# Mutating a minibinder against a Bacillaceae flagellar operon protein

A helical phenylalanine, its aromatic ring just beyond a glycine-rich loop, marked the binding site on the target, a flagellar operon protein from Bacillaceae. The binder was an 88-residue helical miniprotein. All structures here were modelled, and all effects on binding were computed from them rather than measured.

Target sequence: METKIHQYHHPVLPNQQRSQPNVKGNIGFQETLQKVQELQITKHAKERMAQRDINIDENDWNKINTKVSEASKKGVTDSLVLMDQYALIVSNKNKMVVTAMDRTEASSKIFTNINGTILID

Starting binder: SSPAEREAREERIEARRMREASRISRRLLAAKRSGAPAGPGEGPVTEASLERIWNRFVARAQRELPRPDASSDAVLMFASDLLQILAQ

Predicted complex (target, then binder):
């Protein structure tokens, strides 16, 4: 069972991923700053994706990252992302996927505190 | 303690770290906007001062949890907040 976290490259900062020791045994600041330019996935969401065998490919993650960034610029703080097979709840404020579900589960739910909806084909 | 009790304790610690990160981020944003120091013994809000504050946050998190990794929600959220502050 595998959870994919895309690190589709955003070389905005002069940073070297895991190639330089910054602090022994610690997570590097520069490396982490580069990582969080992309949407991250919470522990809970990763566990849900693993349990439900949800696999989102790199192309779809790129579309999601782009659309979430656009929504944030419009003042969206909490997004529902709808895909053919899956649905994600994203905190734009925290730049994290909060939970994930298949479309059957999504169709049985009422989503509150969502002020933006993103459709990915 | 049981695995379920250990997991619940770790979740409470992570939630507290998330709240702490949020509080620090709000203070740092306000300090940047006002020109106040980044923290005790720090100069203005700069990448260097934020790195020192972040390093201290991570070091505390590592002492409280068995082994925080790159996917720790609190650490990632804090880094995201600091990136946004630097972009201001």
């Amino acid at each position: 069972m595998e959870t994919k976290i895309h690190q589709y490259h955003h070389p905005v900062l002069p940073n070297q991923q895991r190639s330089q020791p910054n602090v022994k045994g610690n997570i590097g600041f520069q490396e982490t700053l580069q990582k969080v330019q992309e949407l991250q996935i919470t522990k809970h969401a990763k566990e849900r994706m693993a349990q439900r065998d949800i696999n989102i490919d790199e192309n779809d993650w790129n579309k999601i990252n782009t659309k979430v960034s656009e929504a944030s610029k419009k003042g969206v703080t909490d997004s529902l992302v709808l895909m053919d097979q899956y649905a994600l709840i994203v905190s734009n404020k925290n730049k994290m996927v909060v939970t994930a579900m298949d479309r059957t589960e999504a169709s049985s739910k009422i989503f509150t505190n969502i002020n933006g909806t993103i459709l990915i084909d | 303690s049981s695995p379920a009790e250990r997991e619940a304790r770790e979740e409470r610690i992570e939630a507290r770290r998330m709240r702490e990160a949020s509080r620090i981020s709000r203070r740092l944003l306000a300090a940047k906007r006002s020109g106040a120091p980044a923290g005790p013994g720090e100069g203005p809000v700069t990448e260097a001062s934020l790195e020192r504050i972040w390093n201290r946050f991570v070091a505390r998190a590592q002492r409280e949890l068995p082994r925080p990794d790159a996917s720790s929600d609190a650490v990632l959220m804090f880094a995201s907040d600091l990136l946004q502050i630097l972009a201001q």

In the starting model, binder helices 2 and 3 met around that phenylalanine, target Phe29, and helix 3 continued past target Val36 toward Asn94 and Met96. Each trial introduced binder mutations into the current lead, initially the starting design, and was compared with it.

Trial 1. E47M/A79L replaced a helix 2 glutamate hydrogen-bonded to target Gln30 and a helix 3 alanine resting against target Thr32 and Val36. Predicted affinity was far lower, and no reliable bound arrangement emerged. Methionine could not have maintained the hydrogen bond, and leucine may have been too large for the space between the helices.

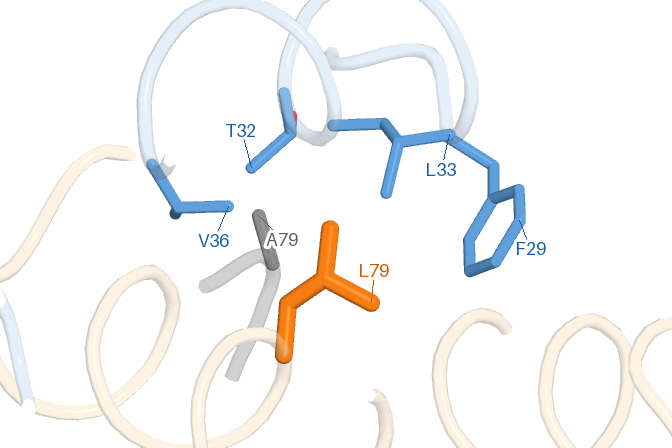
A79L beside target Phe29, Thr32, Leu33 and Val36, with the old side chain gray, the new one orange and target residues blue. The close-ups each come from a single predicted structure, whose polar contacts are dashed; the discussion ignores those that don't recur across predictions.

Trial 2. Q62R/D81Y changed a helix 2 glutamine that grazed target Gly25 and Ile27 and a helix 3 aspartate with no consistent partner. The pair was predicted to strengthen binding and became the current lead. Tyr81 lay against target Lys93 and hydrogen-bonded to Asn94, while Arg62 made no stable contact and binder Leu76 lost touch with target Gln40. The tyrosine, offering both a flat ring and a hydroxyl, was the likelier contributor.

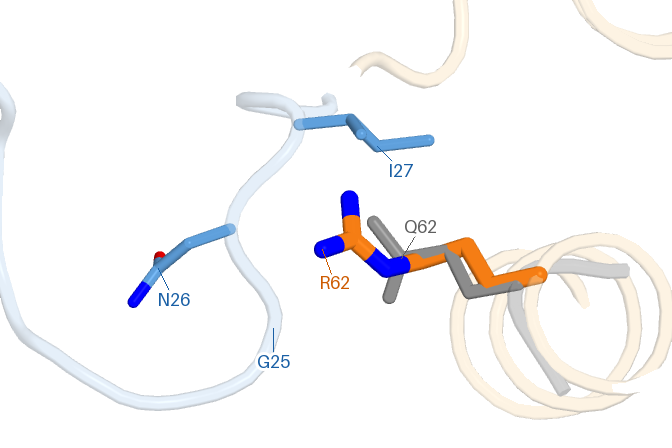
Q62R near target Gly25, Asn26 and Ile27.

Trial 3. S22E/W54F/M77I altered an unengaged helix 1 serine, a helix 2 tryptophan covering target Ile27, Phe29 and Thr32, and a helix 3 methionine touching target Asn94. This variant outperformed the current lead in silico and replaced it. Glu22 formed a salt bridge with target Lys93, Phe54 retained Phe29 and Thr32, and Ile77 reached Met96 as well as Asn94. Binder Ser80 also gained a hydrogen bond to the target Asn94 backbone, and binder Leu83 met target Leu33. Charge pairing and closer packing may both have contributed.

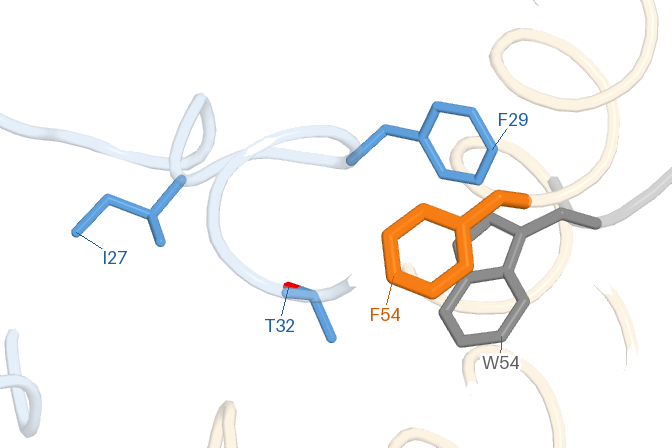
W54F with target Ile27, Phe29 and Thr32.

Trial 4. S71T/D73H involved a loop serine that brushed target Lys35 and a helix 3 aspartate that contacted target Thr42 and Met96 and hydrogen-bonded to the Lys43 backbone. The combination was expected to hurt binding severely, and the complex could not be modelled with confidence. A small carboxylate is well suited to accepting a backbone hydrogen bond, so the bulkier histidine was the more plausible cause.

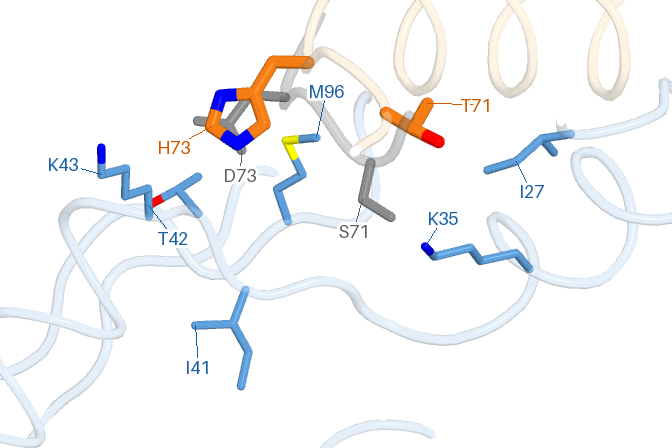
D73H and S71T among target Ile27, Lys35, Thr42, Lys43 and Met96.

Trial 5. E47Y/L82M exchanged the glutamate bonded to target Gln30 and a helix 3 leucine lying against target Phe29. Predicted affinity was lower. Tyr47 contacted target Asn26 and Phe29, and Met82 stayed on Phe29, but the Gln30 hydrogen bond disappeared, as did the contact between binder Leu83 and target Leu33. The added aromatic surface apparently did not compensate for these losses.

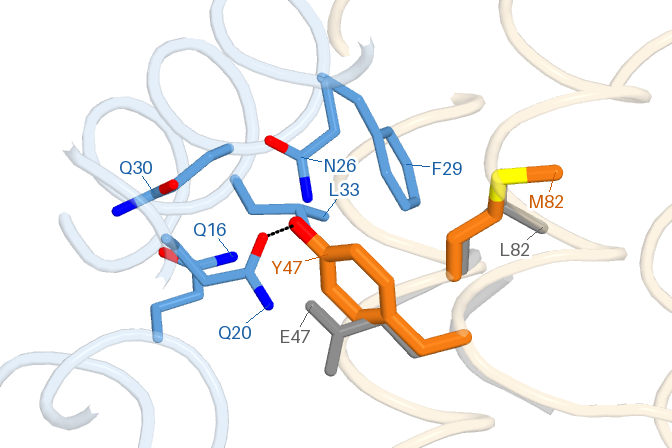
E47Y and L82M near target Asn26, Phe29, Gln30 and Leu33, with the old binder superimposed on the new pose.

Trial 6. L50R/F54M/I77E changed two helix 2 residues, Leu50 at the edge of target Phe29 and Phe54 against Phe29 and Thr32, along with the isoleucine on target Asn94 and Met96. The variant underperformed badly in silico, with no dependable binding geometry. Placing charges beside nonpolar target side chains probably carried a desolvation cost, and an aromatic contact was removed at the same time.

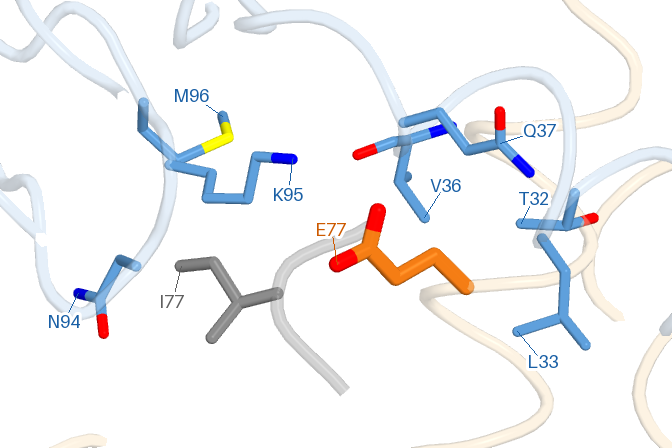
I77E near target Asn94, Lys95 and Met96, with the variant superimposed on the earlier design's pose.

Trial 7. E7R/I77L reversed the charge of a helix 1 glutamate lying near the like-charged target Glu47 and changed the branching of the isoleucine on target Asn94 and Met96. Together they were predicted to weaken binding sharply. Arg7 only skimmed target Glu47, which now had binder Glu11 nearby, and Leu77 kept both partners. Binder Glu22 lost its salt bridge to target Lys93, and binder Leu83 lost target Leu33. A shift in seating was possible, but the contacts did not readily explain so large a drop.

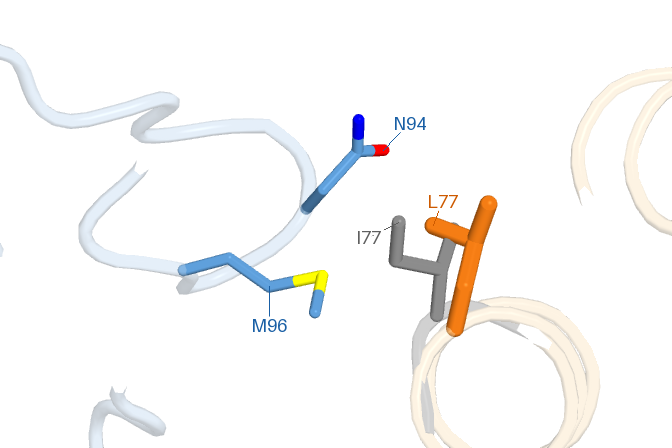
I77L with target Asn94 and Met96.

Trial 8. E22Y/L76Y/Q84I replaced the glutamate paired with target Lys93 and two helix 3 residues: Leu76, set against target Lys35, Val36 and Gln40, and Gln84, hydrogen-bonded to the Lys93 backbone. Predicted affinity fell steeply, and the binder's placement became uncertain. Neither the salt bridge nor the glutamine's hydrogen bond could have survived, and Tyr76 may have crowded the target helix.

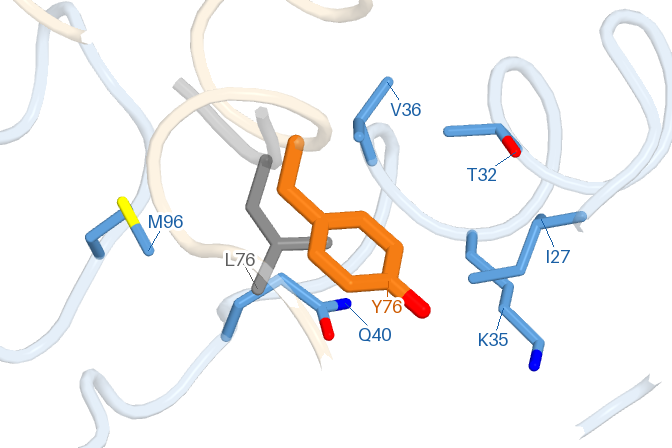
L76Y among target Thr32, Lys35, Val36, Gln40 and Met96.

Trial 9. F54I/D69L/L83H altered the ring on target Phe29 and Thr32, a loop aspartate without a regular partner, and the helix 3 leucine contacting target Leu33, Val36 and Gln37. The set was expected to hurt binding greatly and gave no trustworthy complex. Isoleucine offered less surface than phenylalanine, and polar histidine probably matched the aliphatic patch poorly.

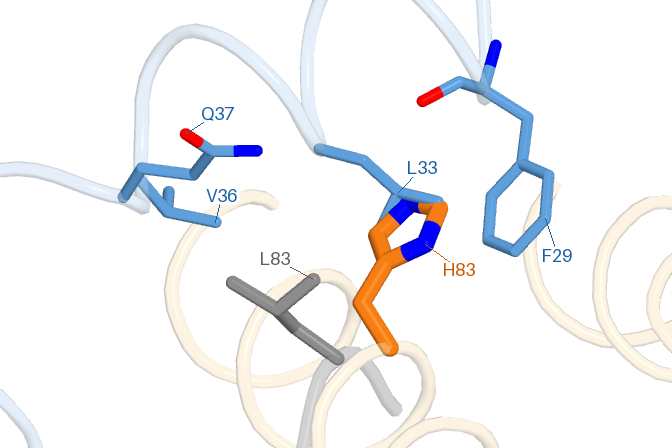
L83H near target Phe29, Leu33, Val36 and Gln37, with the variant superimposed on the earlier design's pose.

Trial 10. E47Y/A79L revisited the glutamate bonded to target Gln30 and the alanine facing target Thr32 and Val36. The variant fell far short of the current lead in silico, and its bound position was unresolved. Because E47Y had permitted a defined complex in trial 5, whereas neither variant containing A79L did, crowding at position 79 became the stronger explanation.

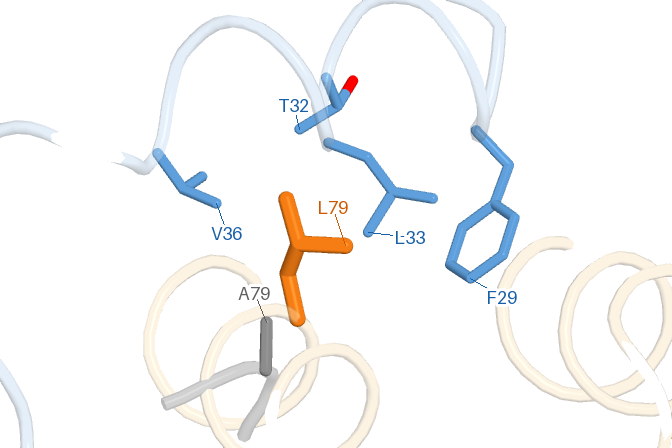
A79L facing target Phe29, Thr32, Leu33 and Val36.

Trial 11. E10D/D69L shortened a helix 1 glutamate that just reached target Lys43 and made the unengaged loop aspartate hydrophobic. Predicted affinity was essentially unchanged, and the current lead was retained. Leu69 settled against target Ile27, but Asp10 had no lasting contact and binder Leu83 lost target Leu33, so gains and losses may have cancelled. This tolerance suggested that the trouble in trial 9 came from F54I, L83H or both.

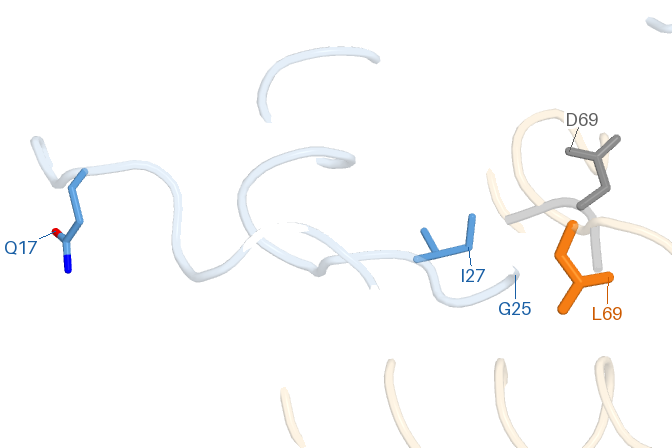
D69L near target Gln17, Gly25 and Ile27.

Trial 12. E22W/E51T removed the glutamate paired with target Lys93 and a helix 2 glutamate lying against target Phe29. The pair was predicted to weaken binding drastically, leaving no credible docked structure. As in trial 8, an aromatic residue at position 22 could not supply the salt bridge. Threonine, shorter and less favorable in a helix, may also have left Phe29 less well covered.

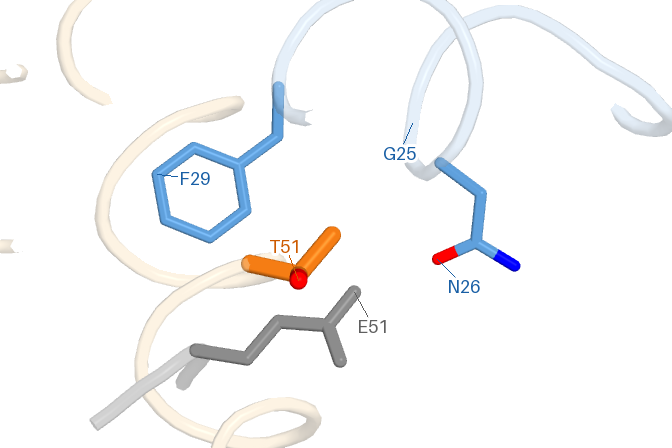
E51T beside target Gly25, Asn26 and Phe29.

Trial 13. L76E/L86M changed two helix 3 leucines, the first against target Lys35, Val36 and Gln40 and the second in marginal contact with target Phe29 and Leu33. The variant underperformed in silico. Glu76 formed a salt bridge with Lys35 while retaining Val36 and Gln40, and Met86 packed against Leu33, but binder Ser80 lost its hydrogen bond to the target Asn94 backbone. The new ion pair may not have repaid the cost of holding a carboxylate beside a valine.

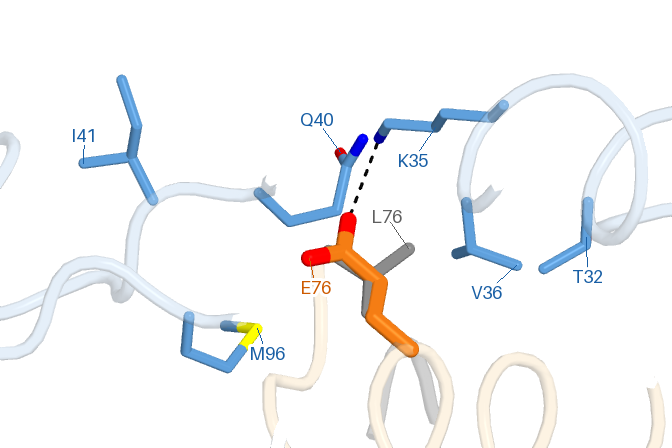
L76E among target Lys35, Val36, Gln40 and Met96.

Trial 14. P68L/I77Q/L83K replaced a loop proline that made no persistent contact, the isoleucine on target Asn94 and Met96, and the leucine on target Leu33, Val36 and Gln37. Predicted affinity was much lower, and modelling did not settle on a convincing complex. The likeliest reason was that two hydrophobic interface residues had become polar or charged, echoing trials 6 and 9.

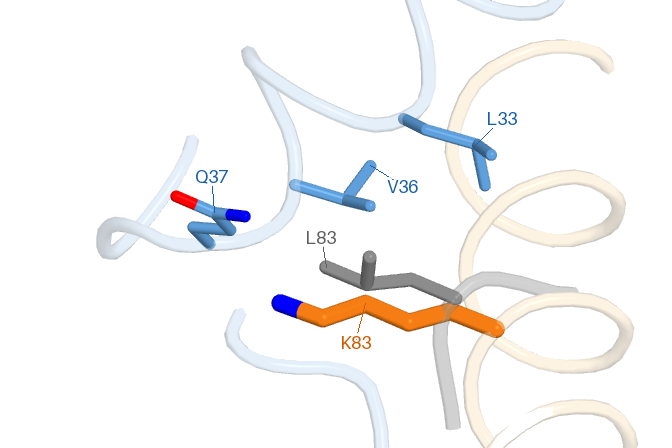
L83K with target Leu33, Val36 and Gln37.

Trial 15. D73L/S80E/L83H altered three helix 3 residues: the aspartate bonded to the target Lys43 backbone, the serine that touched target Val36 and Lys95 and bonded to the Asn94 backbone, and the leucine on target Leu33, Val36 and Gln37. These mutations were expected to hurt binding heavily, and no well-defined interface resulted. Leu73 could not accept the hydrogen bond, Glu80 was probably too large, and His83 again put polarity against nonpolar residues.

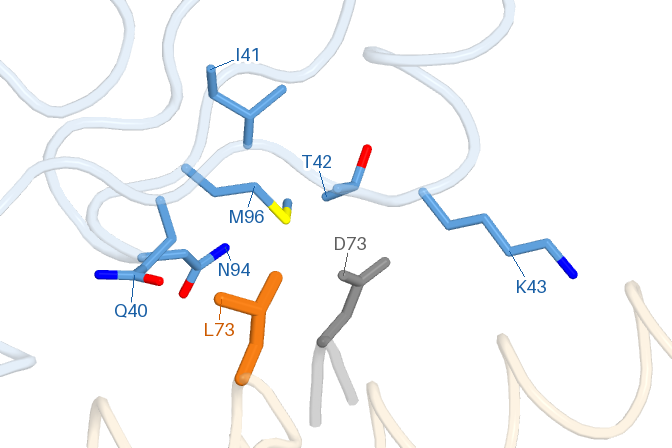
D73L near target Thr42, Lys43, Asn94 and Met96.

Trial 16. E51D/I77L/L86A changed the glutamate on target Phe29, the isoleucine on target Asn94 and Met96, and the leucine bordering target Phe29 and Leu33. The variant underperformed by a wide margin in silico, and its orientation was unreliable. The shorter residues may have uncovered Phe29. I77L had also accompanied the large drop in trial 7, hinting that side-chain shape mattered there, although it was never tested alone.

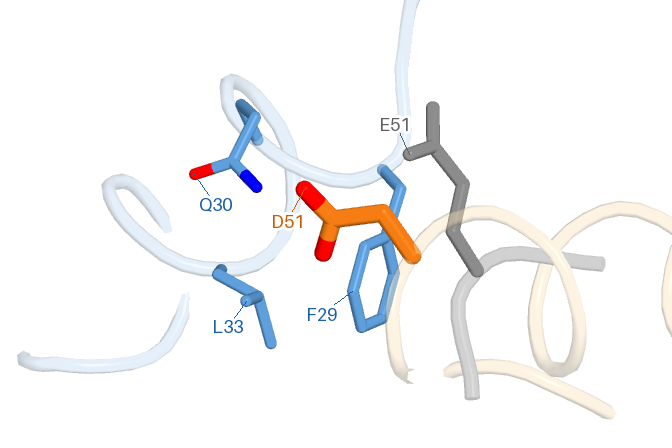
E51D near target Phe29, Gln30 and Leu33, with the variant superimposed on the earlier design's pose.

Trial 17. P68L/A74L placed leucines at a loop position and a helix 3 position, neither of which had consistently touched the target. The pair was predicted to strengthen binding and became the current lead. Leu68 and binder Arg62 both packed against target Ile27, while Leu74 remained unengaged. Binder Glu7 no longer lay near target Glu47, and binder Leu76 lost target Lys35. Better burial of Ile27 was a plausible cause, although Leu74 could have acted indirectly.

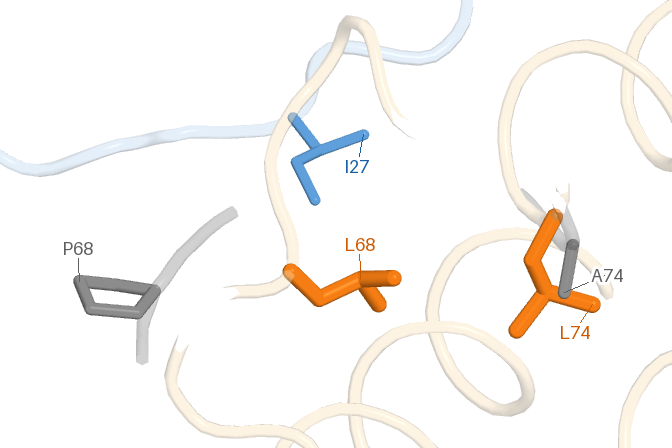
P68L and A74L with target Ile27, the old binder superimposed on the new pose.

The trial 17 variant was the best design overall, carrying S22E/W54F/Q62R/P68L/A74L/M77I/D81Y. It far outperformed the starting design in silico, and its interface was modelled with confidence.

Final binder: SSPAEREAREERIEARRMREAERISRRLLAAKRSGAPAGPGEGPVTEASLERIFNRFVARARRELPRLDASSDLVLIFASYLLQILAQ

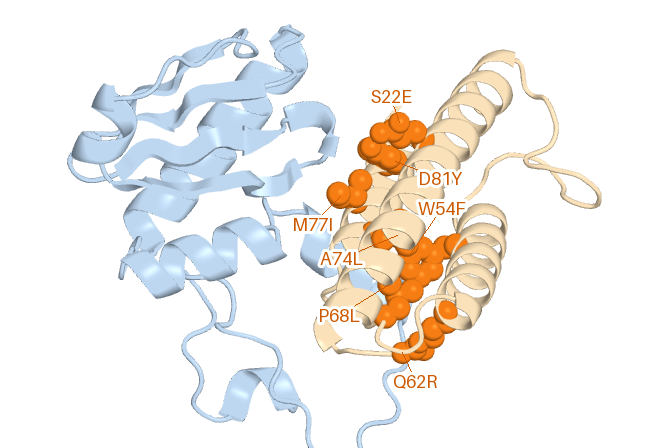
The final complex, with the target pale blue, the binder pale orange and side chains differing from the start as orange spheres.

Because mutations were always combined, the preferences at individual positions remained inferences. The predictions favored nonpolar coverage of target Ile27, Phe29, Leu33 and Val36. Binder Phe54, Val58, Leu68, Val75 and Arg62 surrounded Ile27, while Phe54, Leu82 and the long side chain of Glu51 covered Phe29. Along helix 3, the models favored leucines at 76 and 83 against target Val36, isoleucine at 77 against target Met96, and small residues at 79 and 80.

Around this core, the predictions favored specific polar partners: binder Glu47 for target Gln30, Asp73 for the target Lys43 backbone, and Ser80 and Tyr81 for target Asn94. Target Lys93 paired with binder Glu22 through its charge and with Gln84 through its backbone. The changes to avoid, according to the models, were added bulk at 79 or 80, polar or charged residues at 76, 77 or 83, smaller side chains beside target Phe29, and loss of the acids at 22, 47 and 73.